Substitutions in a minibinder against a Chloroflexota protein

The target is a pyridoxamine 5'-phosphate oxidase N-terminal domain-containing protein from a Chloroflexota bacterium: MFEMRAEVLRAFFEQPYSGVLATLRRDSTPYTIPLWYLWEGVVPDDMHPADNPPEGHIWLTGSPTRIWCKHLLNNNSMSFCVDTAGPPSQHVGIDGTVEPHMPDELDIWPIMRRIVEKYFGRGDPANDEAVEGYLTMMQSEVRMLFKVTPHRWRAVDLSELGAGRGR

The starting binder has 85 residues: MTRLERRKARQKREEEEINELKGTENTPERRQRREVYEYLDKHGEPTLTEEEKLELEKKIIEKFKGNGRNLNIFLYDFFIDTDPD

Predicted structure:
């Protein structure tokens, strides 16, 4: 069975892997876009995607001017897939619904900073100017977050096929 | 039509759709969507010039050199307003 173990999933969430979001247009046809994300929650030690899933949510960052954000404001159903582009050969999928969060009701900027720092690489001072530049660009327009509540998970880990065979 | 003019035209069309919905059943989801667009209308004027954005873009592109997937997501996040379909 190729289901991802809990400790692998915890490490997976920390990597700067980007995902593809699927939204629904008003006519129910699908749309996709690559995005960054941030996981917040607990992965139980006895995690199983179907029976004892991760407990938490993911954040997606956008603006009401983006097409995919307009889709989600109209129909909050979504799917999201994060893959490694291998090796390791892994992916995580989430089907869920979203809640929008605007700056007048949530202080979004600590979360935005955590997203940007995740993808630039945490703890490297050489990245500080680029991180601040990105945050300055985000602050130059209306930004928002979507909080994704997962309803269904996939967590696939095929990395042992490559490792066992490469020996 | 300039990029700013197209953006304003889209915003106007979205406002018209939302105003039409006010005459129908007003669900919590439709109220939440309306509040989002009202916030955008009130606060949506850009605070950086195109020159300032391009200068920041240049620094960010240099940082992501060699990481094409994340460079693309940066560019999509700031420079693509609409699906061209």

The binder's helix 2 lies across target P64, L73, M102 and V142. Helices 3 and 4 cover target W36, F120, Y134 and M137, and the acidic tail runs beside target R66 and I67. Below, residues not marked as the target's belong to the binder.

All structures and effects are computed, not measured, with each effect drawn from comparing how a structure predictor rates the interfaces. Every candidate is built on, and judged against, the incumbent, the best design so far.

Y37 in helix 2 rests against target L73. What happens when Y37→F removes its hydroxyl?

Prediction: Binding is expected to stay about the same, and the incumbent stands. F37 touches target P64, K70 and L73, which suggests that the ring can serve here without the hydroxyl.

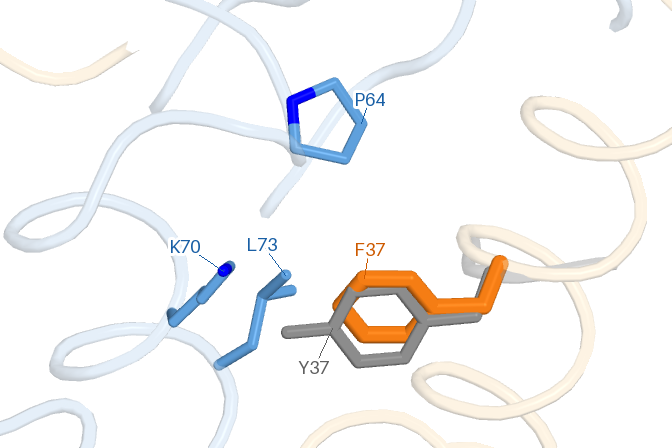
Y37→F, with the old side chain in gray, the new one in orange, and target P64, K70 and L73 in blue. Only one of the repeated predictions is pictured each time, with dashes for its possible hydrogen bonds; the text counts only contacts that most of the models share.

R10 in helix 1 has no stable contact with the target. What does R10→K do?

Prediction: The substitution is computed to be neutral and is not kept. Lysine preserves the charge and likewise finds no steady partner.

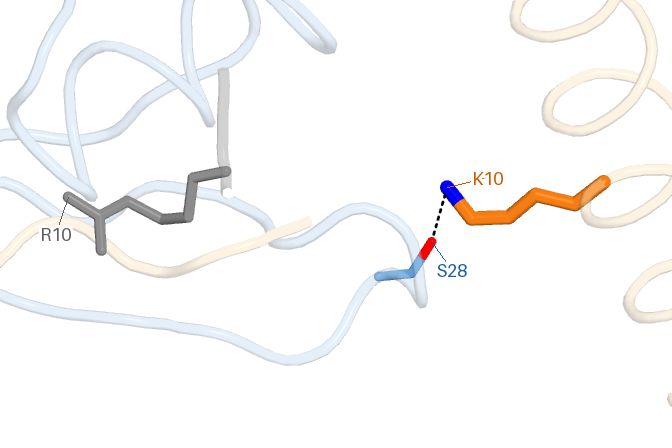
R10→K near target S28, with the old binder superimposed on the new pose.

I73 in helix 4 sits against target S18, P34, L35 and W36. How does the smaller side chain of I73→V fare?

Prediction: It is predicted to strengthen binding, and V73 is carried forward. Valine gives up target S18 but keeps the rest. N70 gains a hydrogen bond to the backbone of target P16, while R69 stops hydrogen bonding to target S18. Less bulk may let the helix settle more comfortably.

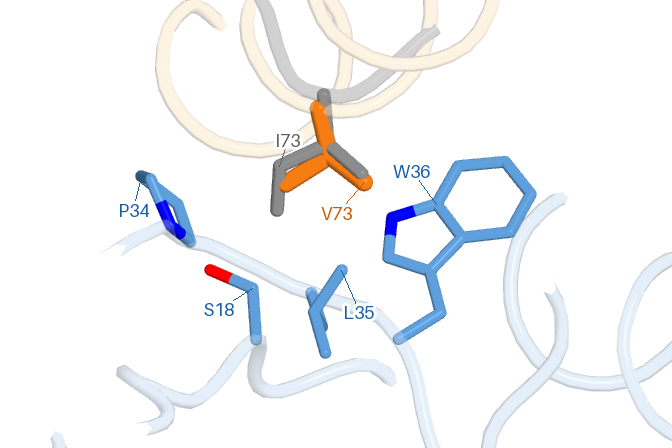
I73→V with target S18, P34, L35 and W36.

Y39 in helix 2 spans target M102, P103, D104 and V142. What follows from Y39→L?

Prediction: This candidate is computed to be strongly unfavorable, so Y39 stays. No reliable bound arrangement emerges, leaving leucine's contacts unknown. Probably a shorter, branched side chain cannot cover the surface that the flat ring does.

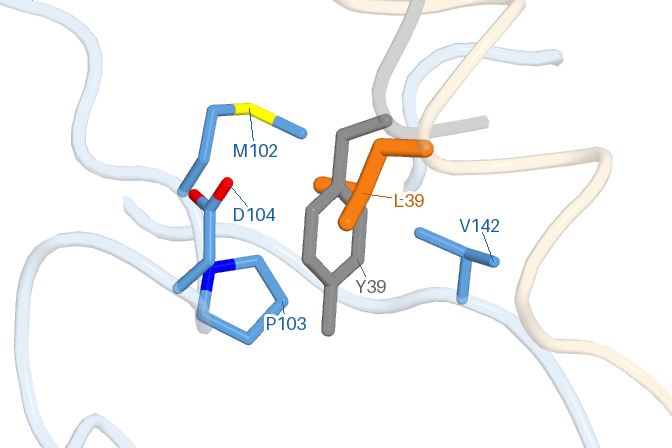
Y39→L with target M102, P103, D104 and V142.

Q32, also in helix 2, leans on target P100. What is the effect of an aromatic ring here, Q32→F?

Prediction: The ring is predicted to weaken binding and is dropped. F32 still meets target P100, so the contacts do not explain the loss.

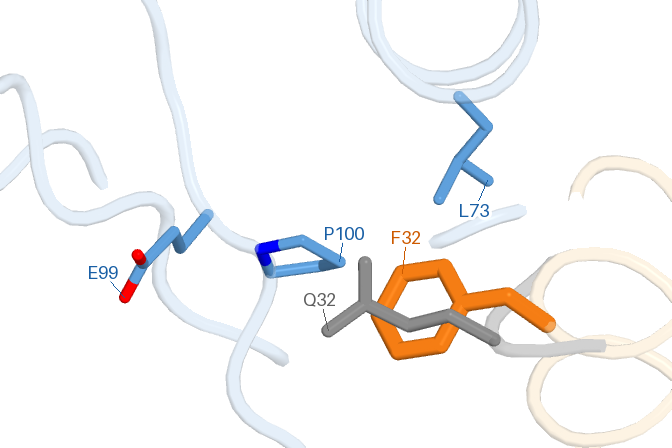
Q32→F with target L73, E99 and P100.

D81 in the tail only grazes target I67. Does removing its charge with D81→N matter?

Prediction: Computed binding is essentially unchanged, and D81 remains. Asparagine lies against target R66 and E17 reaches target K70, with no evident net benefit.

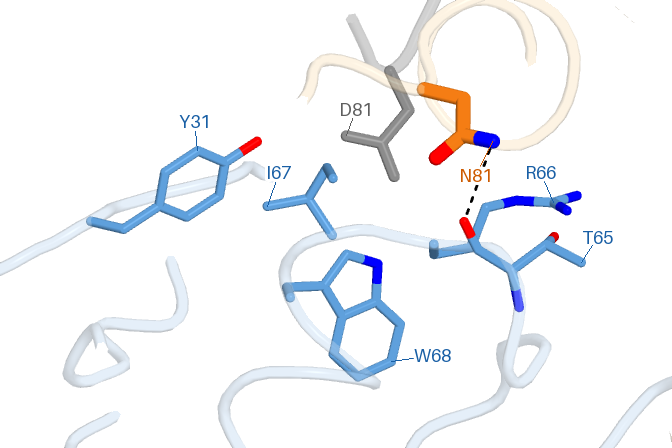
D81→N with target Y31, T65, R66, I67 and W68.

F64 in helix 3 nestles against target W36 and F120. How does an acid, F64→D, compare?

Prediction: The acid is computed to be unfavorable, and F64 is retained. D64 forms a salt bridge with target R122 but leaves the aromatic cluster, and K63 loses its hold on target F120 and its hydrogen bond to target N127. The ion pair apparently cannot repay the lost nonpolar packing.

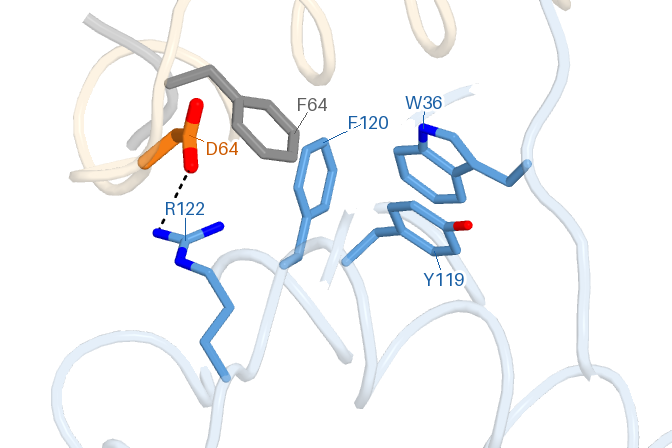
F64→D with target W36, Y119, F120 and R122.

N72 in helix 4 makes no lasting contact with the target. What comes of N72→I?

Prediction: This substitution is predicted to strengthen binding and joins the incumbent. I72 brushes target P34, and Y76 gains contact with target I33, although the salt bridges from R69 to target D83 and from D77 to target R66 lapse. Isoleucine may extend the helix's nonpolar face toward a nonpolar target strand.

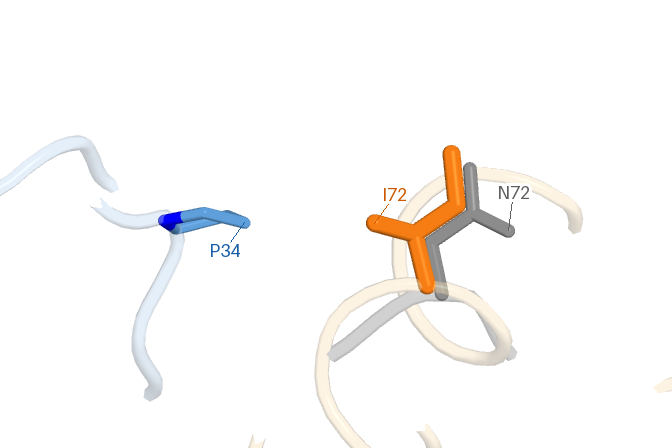
N72→I beside target P34.

R33 in helix 2 touches target L73 and hydrogen bonds to its backbone and to target N74. K59 in helix 3 pairs with target E129. What does R33→H/K59→H do?

Prediction: Together the histidines are predicted to weaken binding, and neither is kept. H33 still touches target L73 but makes no hydrogen bonds to the target, and H59 loses the salt bridge. Histidine is shorter and mostly uncharged, which could account for either loss, but the effects cannot be separated.

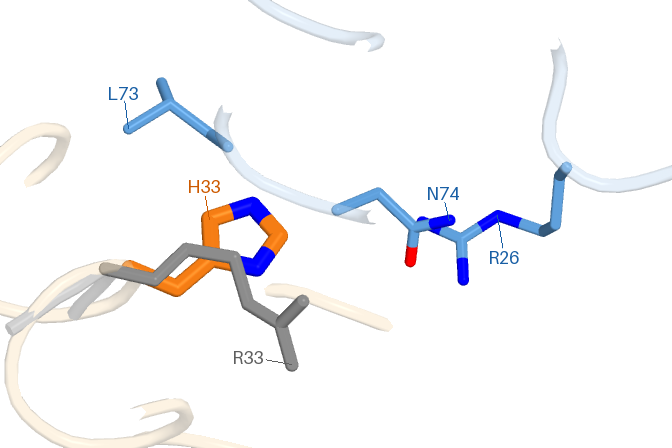
R33→H with target R26, L73 and N74.

E57 in helix 3 skims target M137, and R69 in helix 4 has only faint contact with target S18 and D83. How does E57→A/R69→P fare?

Prediction: The pair is computed to be favorable, and both are carried forward. A57 and P69 remain marginal contacts, at target M137 and S18 respectively. Farther along, D77 regains its salt bridge to target R66 but loses its hydrogen bond to target Y134, F79 leaves target M137, and D81 hydrogen bonds to the backbone of target I67 and W68. The benefit may come from a better seated tail, though neither substitution can be credited alone.

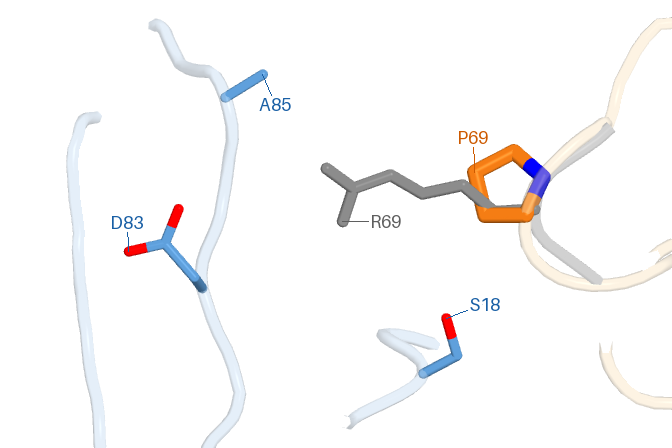
R69→P with target S18, D83 and A85.

T82 in the tail lies against target R66. What results from T82→Q?

Prediction: Glutamine is predicted to strengthen binding, making this candidate the incumbent. Q82 lies against the same arginine, and the contacts offer no clear reason for the gain.

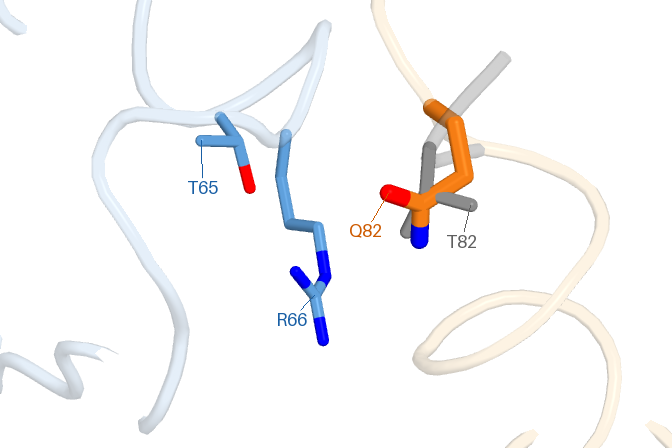
T82→Q with target T65 and R66.

Y76 in helix 4 covers target I33 and P34. What does the larger ring of Y76→W bring?

Prediction: Tryptophan is computed to be unfavorable, so Y76 stays. W76 covers the same residues, but contacts along helix 3 shift: I60 trades target Y134 for target F120 and G133, and K63 replaces K59 as the partner of target E129. The extra bulk may nudge the binder into a poorer fit.

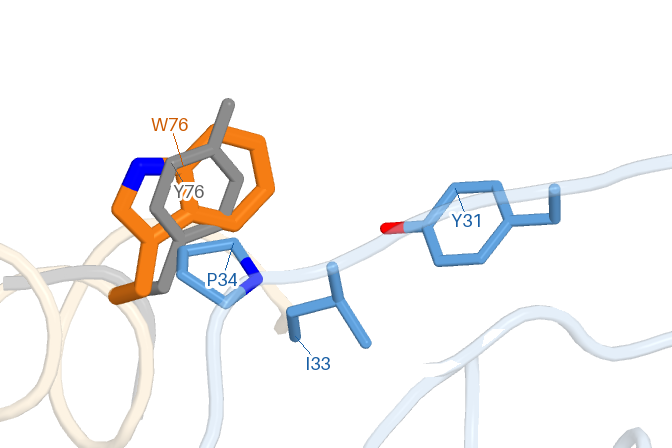
Y76→W with target Y31, I33 and P34.

E45, in the loop after helix 2, just reaches target S140. What is expected of E45→H?

Prediction: It is predicted to weaken binding and is set aside. H45 touches target S140 just as lightly, so the local contacts leave the result unexplained.

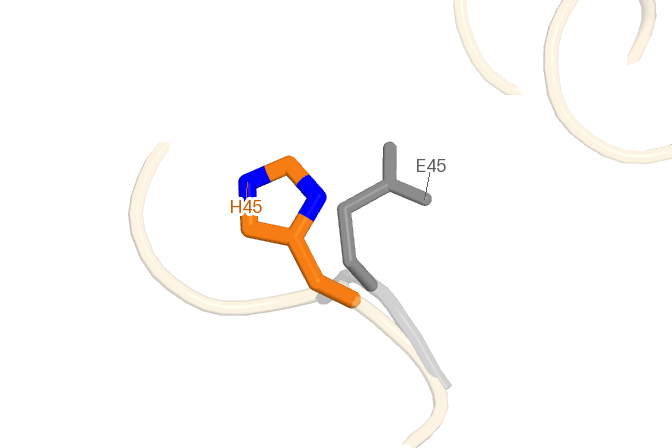
E45→H, with no target residue near enough to be drawn.

Y37 in helix 2 still rests against target L73. How does a small polar side chain, Y37→N, compare?

Prediction: The change is computed to be unfavorable, and the incumbent holds. N37 has no steady target partner, and nearby R33 loses its hydrogen bond to target N74, amid other shifts. Since phenylalanine is tolerated here, the ring's nonpolar bulk is probably what counts.

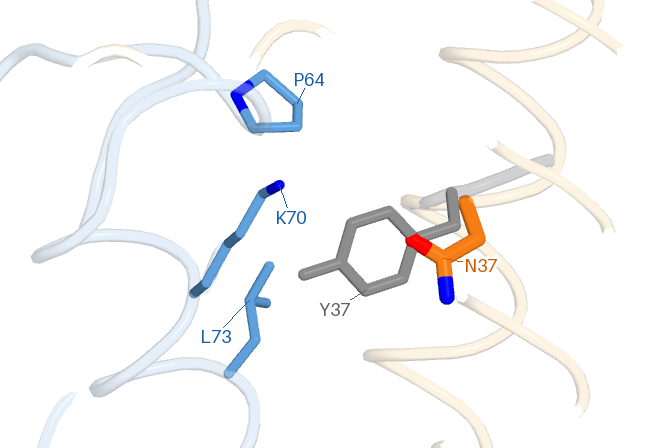
Y37→N with target P64, K70 and L73.

In the tail, Q82 contacts target R66, while D83 forms a salt bridge with target K70 and a backbone hydrogen bond with target T65. What happens with Q82→R/D83→N?

Prediction: The combination is predicted to weaken binding and is not adopted. R82 pairs with target E141 but sits near the like charge of target R66. N83 loses the aspartate's interactions and merely grazes target I67. A more positive tail probably suits this basic patch poorly, though each substitution's share is unknown.

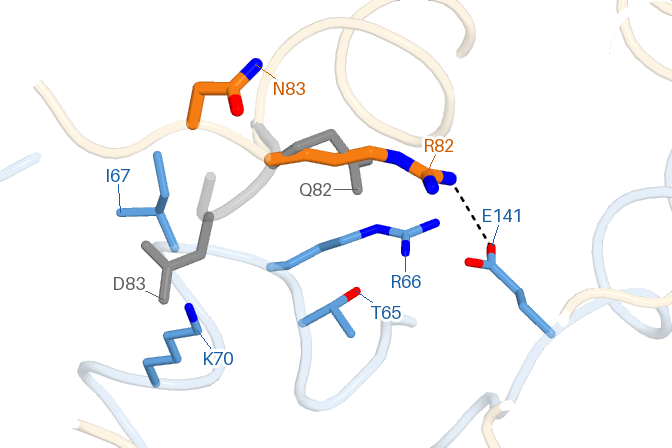
Q82→R/D83→N with target T65, R66, I67, K70 and E141.

The best design overall carries E57→A/R69→P/N72→I/I73→V/T82→Q and is predicted to bind far more strongly than the start: MTRLERRKARQKREEEEINELKGTENTPERRQRREVYEYLDKHGEPTLTEEEKLELAKKIIEKFKGNGPNLIVFLYDFFIDQDPD

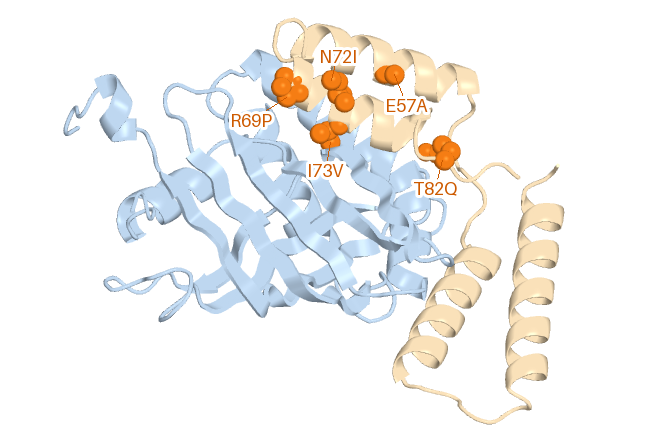
The final complex, with the target in pale blue, the binder in pale orange, and side chains that differ from the start as orange spheres.

Against this target, the predictions favor aromatic side chains on the nonpolar patches. Y39 over target M102, P103 and V142 is the most sensitive position tested. F64 suits target W36 and F120, and either tyrosine or phenylalanine at 37 suits target L73. Along target I33 to W36, the favored set is isoleucine at 72, a compact valine at 73, and tyrosine rather than tryptophan at 76. V36, L40, F74 and F78 add modelled nonpolar contact, although no candidate tests them.

Around these patches, the predictions favor long basic side chains at 33 and 59, reaching target N74 and E129. They also favor an acidic end to the chain, with D77 facing target R66 and R143, D83 facing target K70, and a neutral glutamine at 82. Alanine at 57 and proline at 69 are favored as a pair. The computed results argue against replacing the rings at 37, 39 and 64 with smaller side chains, placing phenylalanine at 32 or histidine at 45, or making the tail more positive beside target R66 and K70.